# Designing a nanobody against a PqqD family protein

The starting design is a nanobody that lies across the strands of its target, a bacterial PqqD family protein. Every structure and binding outcome here is a computer prediction, with nothing measured in the lab.

Target: MEVNLNPTEARVNIPGDVLFHELDGEAVLLNLQTGKYFGLDPMGTRIWQYLVEYGSPGTVYNKLLEEYDVDAERLRADLLALVDQLEAHGLIRLDPSLDNHESKA

Starting nanobody: QVQLQESGGGLVQAGGSLRLSCAASGQTDNIISMGWFRQAPGKEREFVALIFTKDNTAYYADSVQGRFTISRDNAETTVYLQMNSLKPEDTAVYYCAAYPGSSGGYRELLPYWGQGTQVTVSS

Modelled complex:
């Protein structure tokens, strides 16, 4: 799968039947329809919380770069991988953005 | 490596009560939540209630909120489902589920399932 993280490219929506539970900076997501769990470490938990709050992977990316002292390319890859996994497990839905976007070569 | 033993099912009249139990054995130290799902004939399995072992936070399906109470025994890895004001619509096989924790990253966690216990609510 080819993943292209563009800060303005997608909107994230959370299905109403996804349960979030956080303890000690880590979290689990429960799909109430299937009974399946998805575990998140501290970084994944922060990404989830920002996705819920801002709905934009691009905004989440910028917030995380400001908050953590990490390599930008590594963060982009980790964010895209998590978003792909969350969508694949039915824990988020991605809608195309109506905004213009520019791909990074 | 975790075994779940359910008990407490049976036949009860509408308006009555039942208490289900689920005892976990084996490698239970890594269980972060336990709960109940149910499946009526011809329907998909649906969530009923879940309790987290660390903080005892409980969650309920809308259809049972206020009528069912999930709880656990701190001394044993056992969860209970107190079912009050039962309705014929509650008739189903009730399955216990136990969820192990994760050691990092992001990944699907698969629960352990019990064998199920039948609850039948008559008019």
């Amino acid at each position: 799968m080819e993943v292209n993280l563009n800060p303005t490219e997608a909107r994230v929506n959370i299905p109403g039947d996804v349960l979030f539970h956080e303890l000690d900076g880590e979290a689990v997501l429960l799909n109430l329809q299937t009974g399946k769990y998805f575990g998140l470490d501290p970084m994944g938990t922060r990404i989830w919380q920002y996705l819920v709050e801002y709905g934009s992977p691009g905004t989440v990316y910028n917030k995380l770069l400001e908050e953590y002292d990490v390599d930008a390319e590594r963060l982009r890859a980790d964010l895209l991988a998590l978003v792909d996994q969350l969508e694949a497990h039915g824990l988020i839905r991605l809608d195309p953005s109506l905004d213009n976007h520019e791909s990074k070569a | 490596q975790v075994q779940l033993q359910e008990s407490g099912g049976g036949l009860v009249q509408a308006g009555g009560s039942l208490r289900l139990s689920c005892a976990a054995s084996g490698q239970t130290d890594n269980i972060i939540s336990m709960g109940w799902f149910r499946q009526a004939p011809g329907k998909e399995r649906e969530f009923v209630a879940l309790i987290f072992t660390k903080d005892n936070t409980a969650y309920y399906a809308d259809s049972v909120q206020g009528r069912f109470t999930i709880s656990r025994d701190n001394a044993e890895t056992t969860v209970y489902l107190q079912m009050n004001s039962l309705k014929p619509e509650d008739t189903a096989v009730y399955y216990c589920a136990a969820y192990p924790g994760s050691s990092g990253g992001y990944r699907e966690l698969l629960p352990y399932w019990g064998q199920g216990t039948q609850v039948t609510v008559s008019s």

Numbering runs sequentially along each chain, without an antibody scheme. The nanobody's CDR2 loop covers the target from L19 to D24, while CDR3 pairs backbone to backbone with target Y37, G39 and D41 and reaches a helix. Target Y37 sits in the middle, touched by all three loops. Mutations always refer to the nanobody. Each variant is built from and compared with the reference, the best design so far.

1. Y99G, G104V and E108D alter CDR3. Y99 lies against target Y37 and hydrogen-bonds to the G35 backbone, G104 grazes target D41, and E108 touches target H89 and forms a salt bridge with K36. The variant is predicted to bind more weakly. Glycine gives up most of the tyrosine's contact and the shorter D108 loses the salt bridge, so either could be responsible.

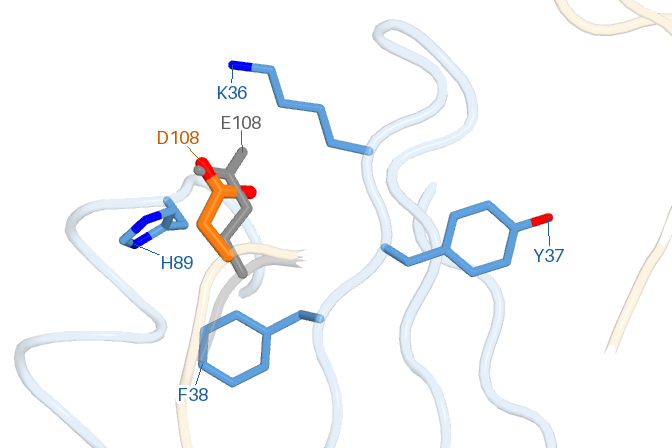
E108D near target K36, Y37, F38 and H89, with the old side chain gray, the new one orange and the target blue. Each close-up shows one of several predicted models, with close polar atoms joined by dashes; the description keeps to bonds found in a majority of the models.

2. T57A, Y99L and P111L replace a threonine against target H21, the tyrosine at target G35 and Y37, and a proline with no lasting contact. Predicted binding is essentially unchanged, and the reference stays. L99 disengages, while A57 and L111 only brush the target. A new hydrogen bond from the nanobody's P100 backbone to target Y37 may offset the losses.

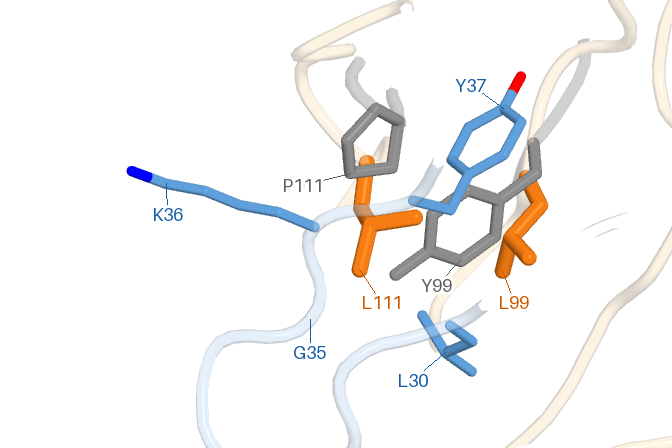
Y99L and P111L beside target L30, G35, K36 and Y37.

3. Y106L, R107Y and P111F come together. Y106 rests on target F38 and L82, R107 pairs with the backbone of target G39, and P111 is unengaged. The predicted effect is strongly negative. No reliable binding arrangement emerges, so contacts cannot explain the result.

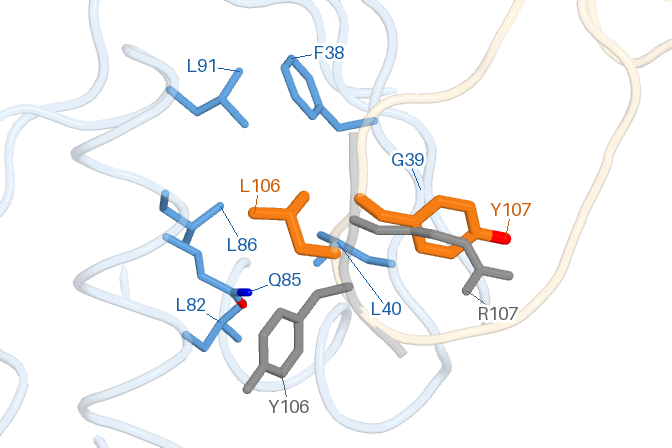
Y106L and R107Y with target F38, G39, L40 and L82.

4. D55F removes a hydrogen-bond partner of target H21, Y99I replaces the ring on target Y37, and R107D changes the residue paired with target G39. The modelled interaction gets weaker. D107 keeps the backbone bond and I99 still meets target Y37, but F55 has no lasting contact. Lost hydrogen bonds to target H21 and G35 are plausible causes.

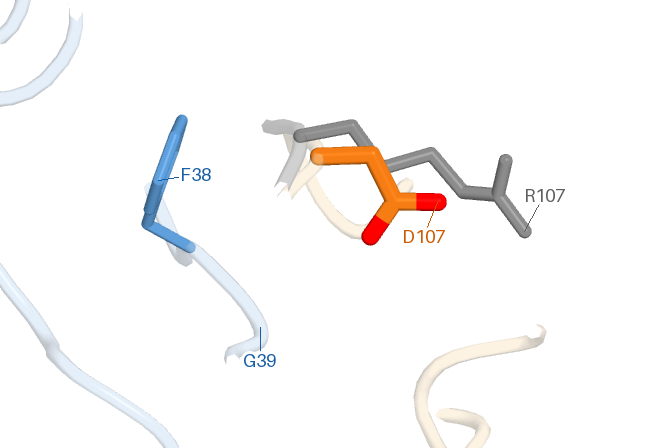
R107D next to target F38 and G39.

5. L50E and Y99E put acids at positions touching target Y37, while K54R swaps a lysine that meets target L23 and forms a salt bridge with D24. The set is predicted to be tolerated, without gain, and is not kept. R54 preserves the lysine's contacts. E50 hydrogen-bonds to target Y37, perhaps making up for the bond that nanobody S33 loses there.

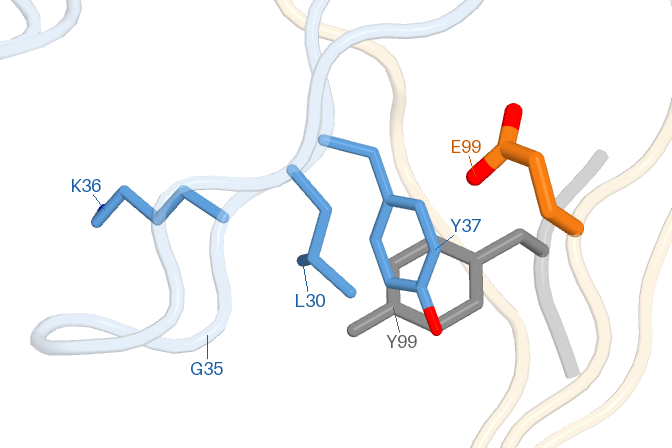
Y99E among target L30, G35, K36 and Y37.

6. S33K and S102G replace one serine that hydrogen-bonds to target Y37 and another that skims target G39. This pair is predicted to be severely damaging, and the nanobody cannot be placed with confidence. A long, positive side chain may fit poorly beside target Y37, though the added glycine could also loosen CDR3.

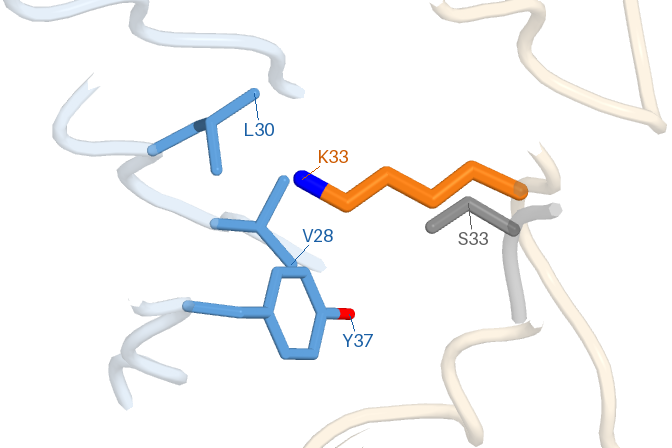
S33K with target V28, L30 and Y37.

7. L50F, D55Y and G104H introduce rings where the old residues respectively lean on target Y37, hydrogen-bond to H21 and graze D41. Together they are predicted to diminish binding. F50 adds contact with target L30, but neither Y55 nor H104 settles on the target. The extra nonpolar contact may not repay the lost hydrogen bond.

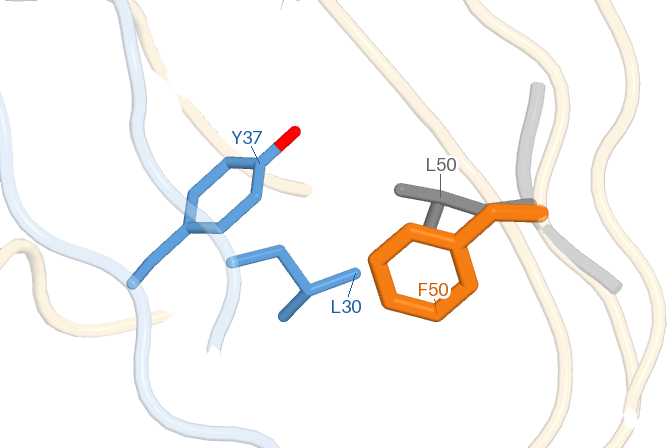
L50F beside target L30 and Y37.

8. S33D changes the serine bonded to target Y37, and Y59I replaces a tyrosine that covers target L19 and H21 and hydrogen-bonds to the latter. The predicted effect is negative. D33 keeps its bond, whereas I59 retains only target L19. Isoleucine has neither ring nor hydroxyl to offer the histidine, a likely contributor.

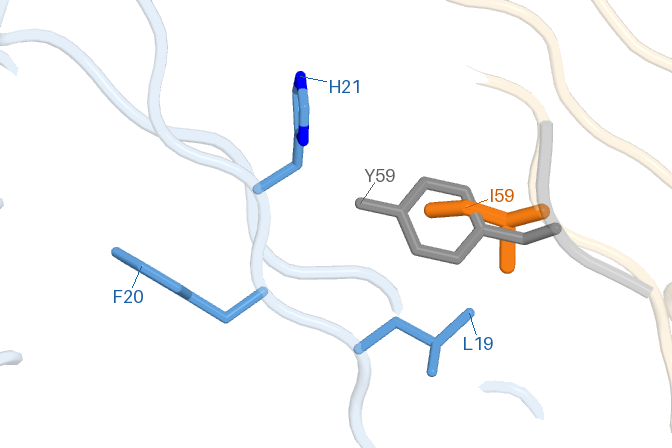
Y59I near target L19, F20 and H21.

9. S33R and G104R place arginines at the hydrogen bond to target Y37 and the glancing contact with target D41. The variant is predicted to bind far more weakly and has no dependable pose. The echo of variant 6 suggests that position 33 dislikes long cations, although neither variant isolates that mutation.

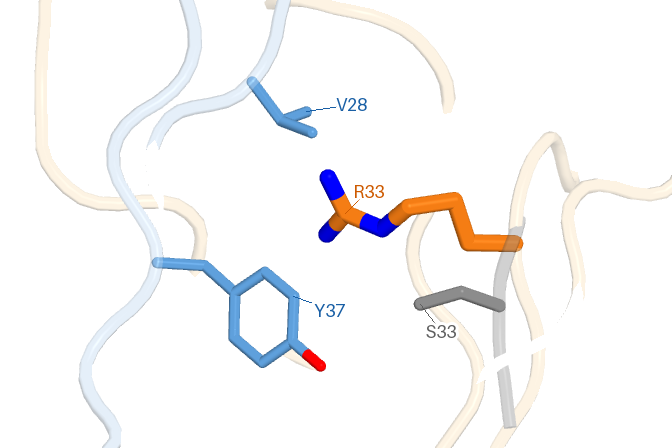
S33R with target V28 and Y37.

10. F52L and Y59G remove aromatic rings from CDR2. F52 touches target H21, V28 and Y37, and Y59 covers target L19 and H21. These mutations are predicted to be damaging. L52 keeps only the histidine, G59 disengages, and nanobody D55 loses its hydrogen bond too. The rings probably help organize the loop around target H21.

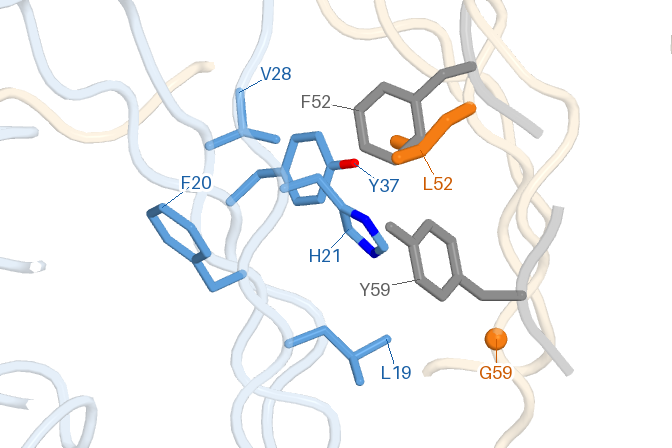
F52L and Y59G facing target L19, H21, V28 and Y37.

11. S33F and L50Y enlarge residues that contact target Y37, and K54F replaces the lysine at target L23 and D24. The modelled interaction weakens. F33 spreads over target V28, L30 and Y37, and Y50 shifts to target L30 and L32. However, the salt bridge to target D24 and Y99's bond to target G35 disappear, which may outweigh the new packing.

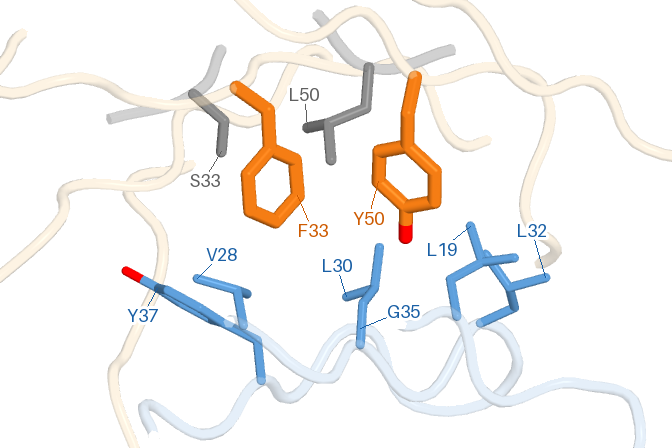
L50Y and S33F near target V28, L30, L32 and Y37.

12. R107E and L110E make CDR3 more acidic. R107 bonds through its backbone to target G39, while L110 has no lasting contact. The pair is predicted to boost binding and becomes the reference. E107 loses that bond, but E110 lies against target K36, nanobody R45 bonds to the target T34 backbone, and nanobody L50 and Y99 reach target L30. A more negative loop may suit the target's lysine, though neither mutation can take sole credit.

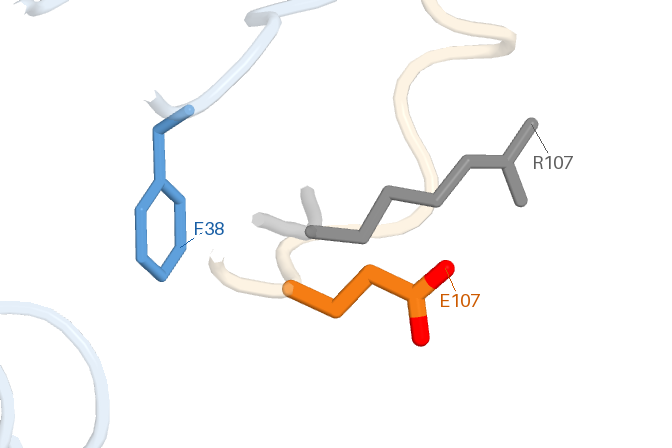
R107E beside target F38.

13. Y99I, E108D and L109F act on CDR3. Y99 now touches target L30, G35 and Y37, E108 meets target K36 and H89, and L109 pairs with the target Y37 backbone. The modelled interaction gets much weaker. D108 still bonds to target H89, but I99 and F109 only skim the surface, and E110 leaves target K36. The lost backbone pairing suggests that the loop has been dislodged.

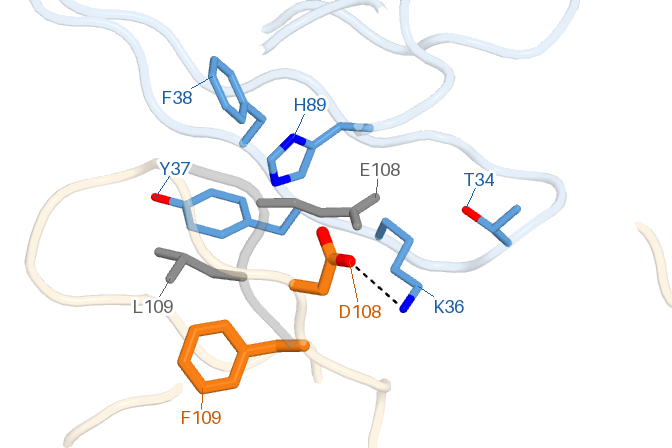
E108D and L109F with target K36, Y37, F38 and H89.

14. K54E, Y99M and P111L change a lysine resting on target L23, the tyrosine over target L30, G35 and Y37, and a proline now against target G35. The variant is predicted to bind more tightly and is carried forward. M99 covers target V28, L30 and Y37. L111 joins it on this patch and bonds to the target G35 backbone, plausibly through the amide hydrogen that proline lacks. E108 also regains its salt bridge to target K36. These gains apparently outweigh any repulsion between E54 and target D24.

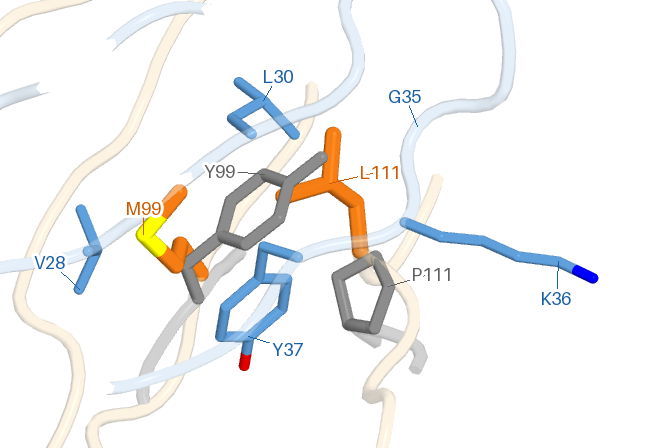
Y99M and P111L near target V28, L30, G35 and Y37.

15. S102L, E107D and L109G follow. S102 grazes target G39, E107 brushes target Y37 and F38, and L109 both leans on and pairs with target Y37. The combination is predicted to be advantageous, making it the reference. L102 now lies on target Y37, G109 keeps the backbone pairing, and D107 bonds to the target G39 backbone. Y106 extends to target D41 and G44. A better-seated loop may explain the gain, despite the loss of E108's salt bridge.

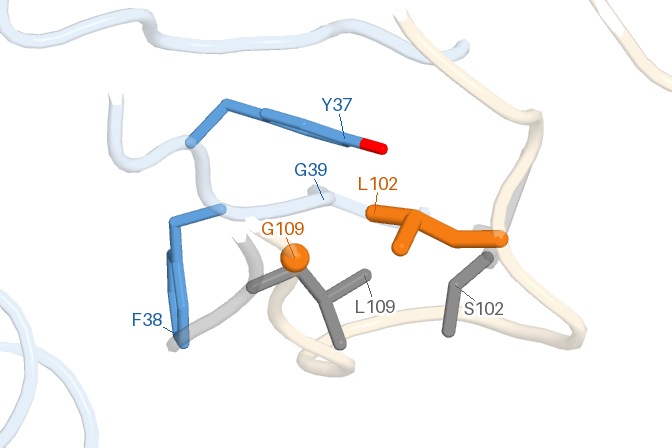
L109G and S102L along target Y37, F38 and G39.

16. E54N replaces the acid near target L23 and D24, Y59G removes the ring on target L19 and H21, and L111I reshapes the leucine at target L30, G35 and Y37. They are predicted to diminish binding sharply. N54 gains a hydrogen bond to target H21, but G59 disengages, and I111 loses both target L30 and the backbone bond to G35. Those losses probably dominate any relief of charge repulsion.

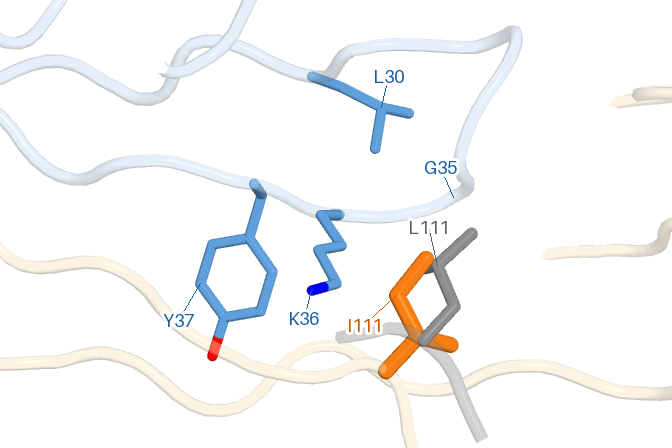
L111I beside target L30, G35, K36 and Y37.

17. Y59E, Y106L and L111W alter the tyrosine on target L19 and H21, the tyrosine spanning target F38, D41, G44 and L82, and the leucine over target L30, G35 and Y37. The predicted effect is negative. E59 loses the histidine, L106 trades hydrogen bonds for contact along the target's Q85 to H89 stretch, and W111 misses target L30. Any of these could contribute.

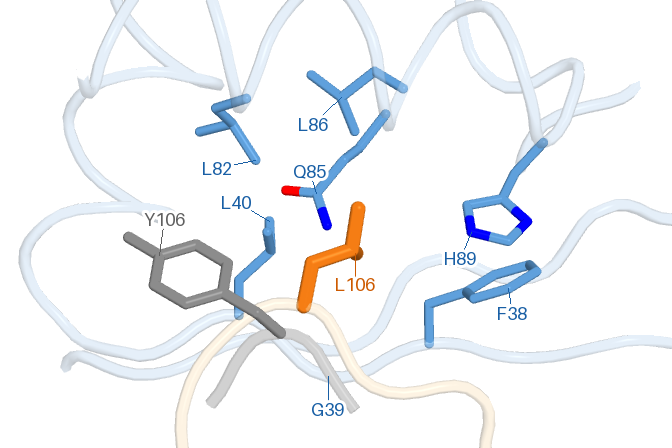
Y106L among target F38, L40, L82, Q85, L86 and H89.

18. T57G trims a residue touching target H21, while M99Y and L111G change the pair covering target L30 and Y37. The variant is predicted to bind much more weakly. Y99 still reaches that patch, though not target V28, and both glycines hardly meet the target. Since earlier references accommodate Y99, losing the leucine is a reasonable suspect, but it is not isolated.

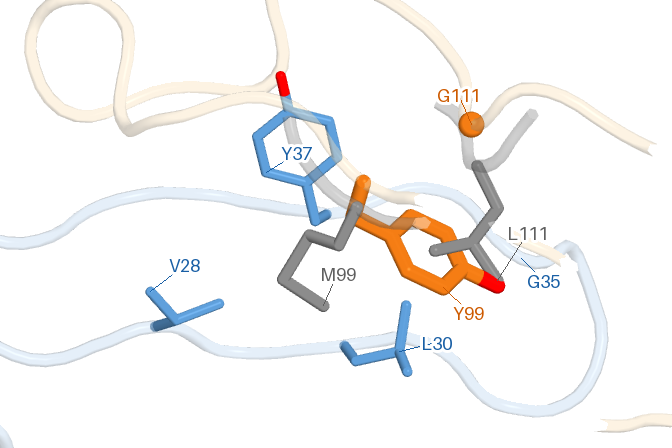
M99Y and L111G with target V28, L30, G35 and Y37.

The best design overall is variant 15, predicted to bind far more tightly than the start, with a confidently modelled interface. It carries K54E, Y99M, S102L, R107D, L109G, L110E and P111L.

Final nanobody: QVQLQESGGGLVQAGGSLRLSCAASGQTDNIISMGWFRQAPGKEREFVALIFTEDNTAYYADSVQGRFTISRDNAETTVYLQMNSLKPEDTAVYYCAAMPGLSGGYDEGELYWGQGTQVTVSS

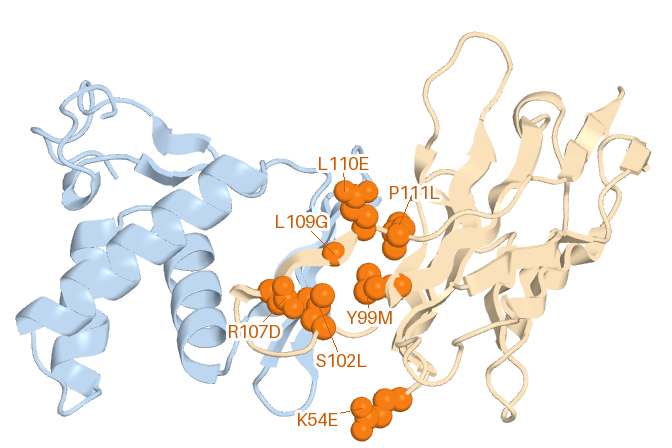
The final complex, with the target pale blue, the nanobody pale orange and side chains that differ from the start as orange spheres.

For this target, the predictions favor a CDR3 whose backbone pairs with target G35, Y37 and G39, supported by nonpolar side chains over target V28, L30 and Y37. Nanobody M99, L102 and L111 supply that cover, and glycine suffices for the pairing at 109. They also favor an acidic loop, with E108 at target H89 and E110 at target K36, and a tyrosine at 106 that can both pack and hydrogen-bond. In CDR2, they favor aromatic F52 and Y59, plus polar D55, around target H21.

The predictions argue against long positive side chains at nanobody position 33, removing the rings at 59 or 106, putting rings at 55, shortening E108, or replacing L111 once it is seated. Because the mutations come in groups, these preferences are inferences, and context matters: P111L and aspartate at 107 each appear in a discarded variant before joining the best design.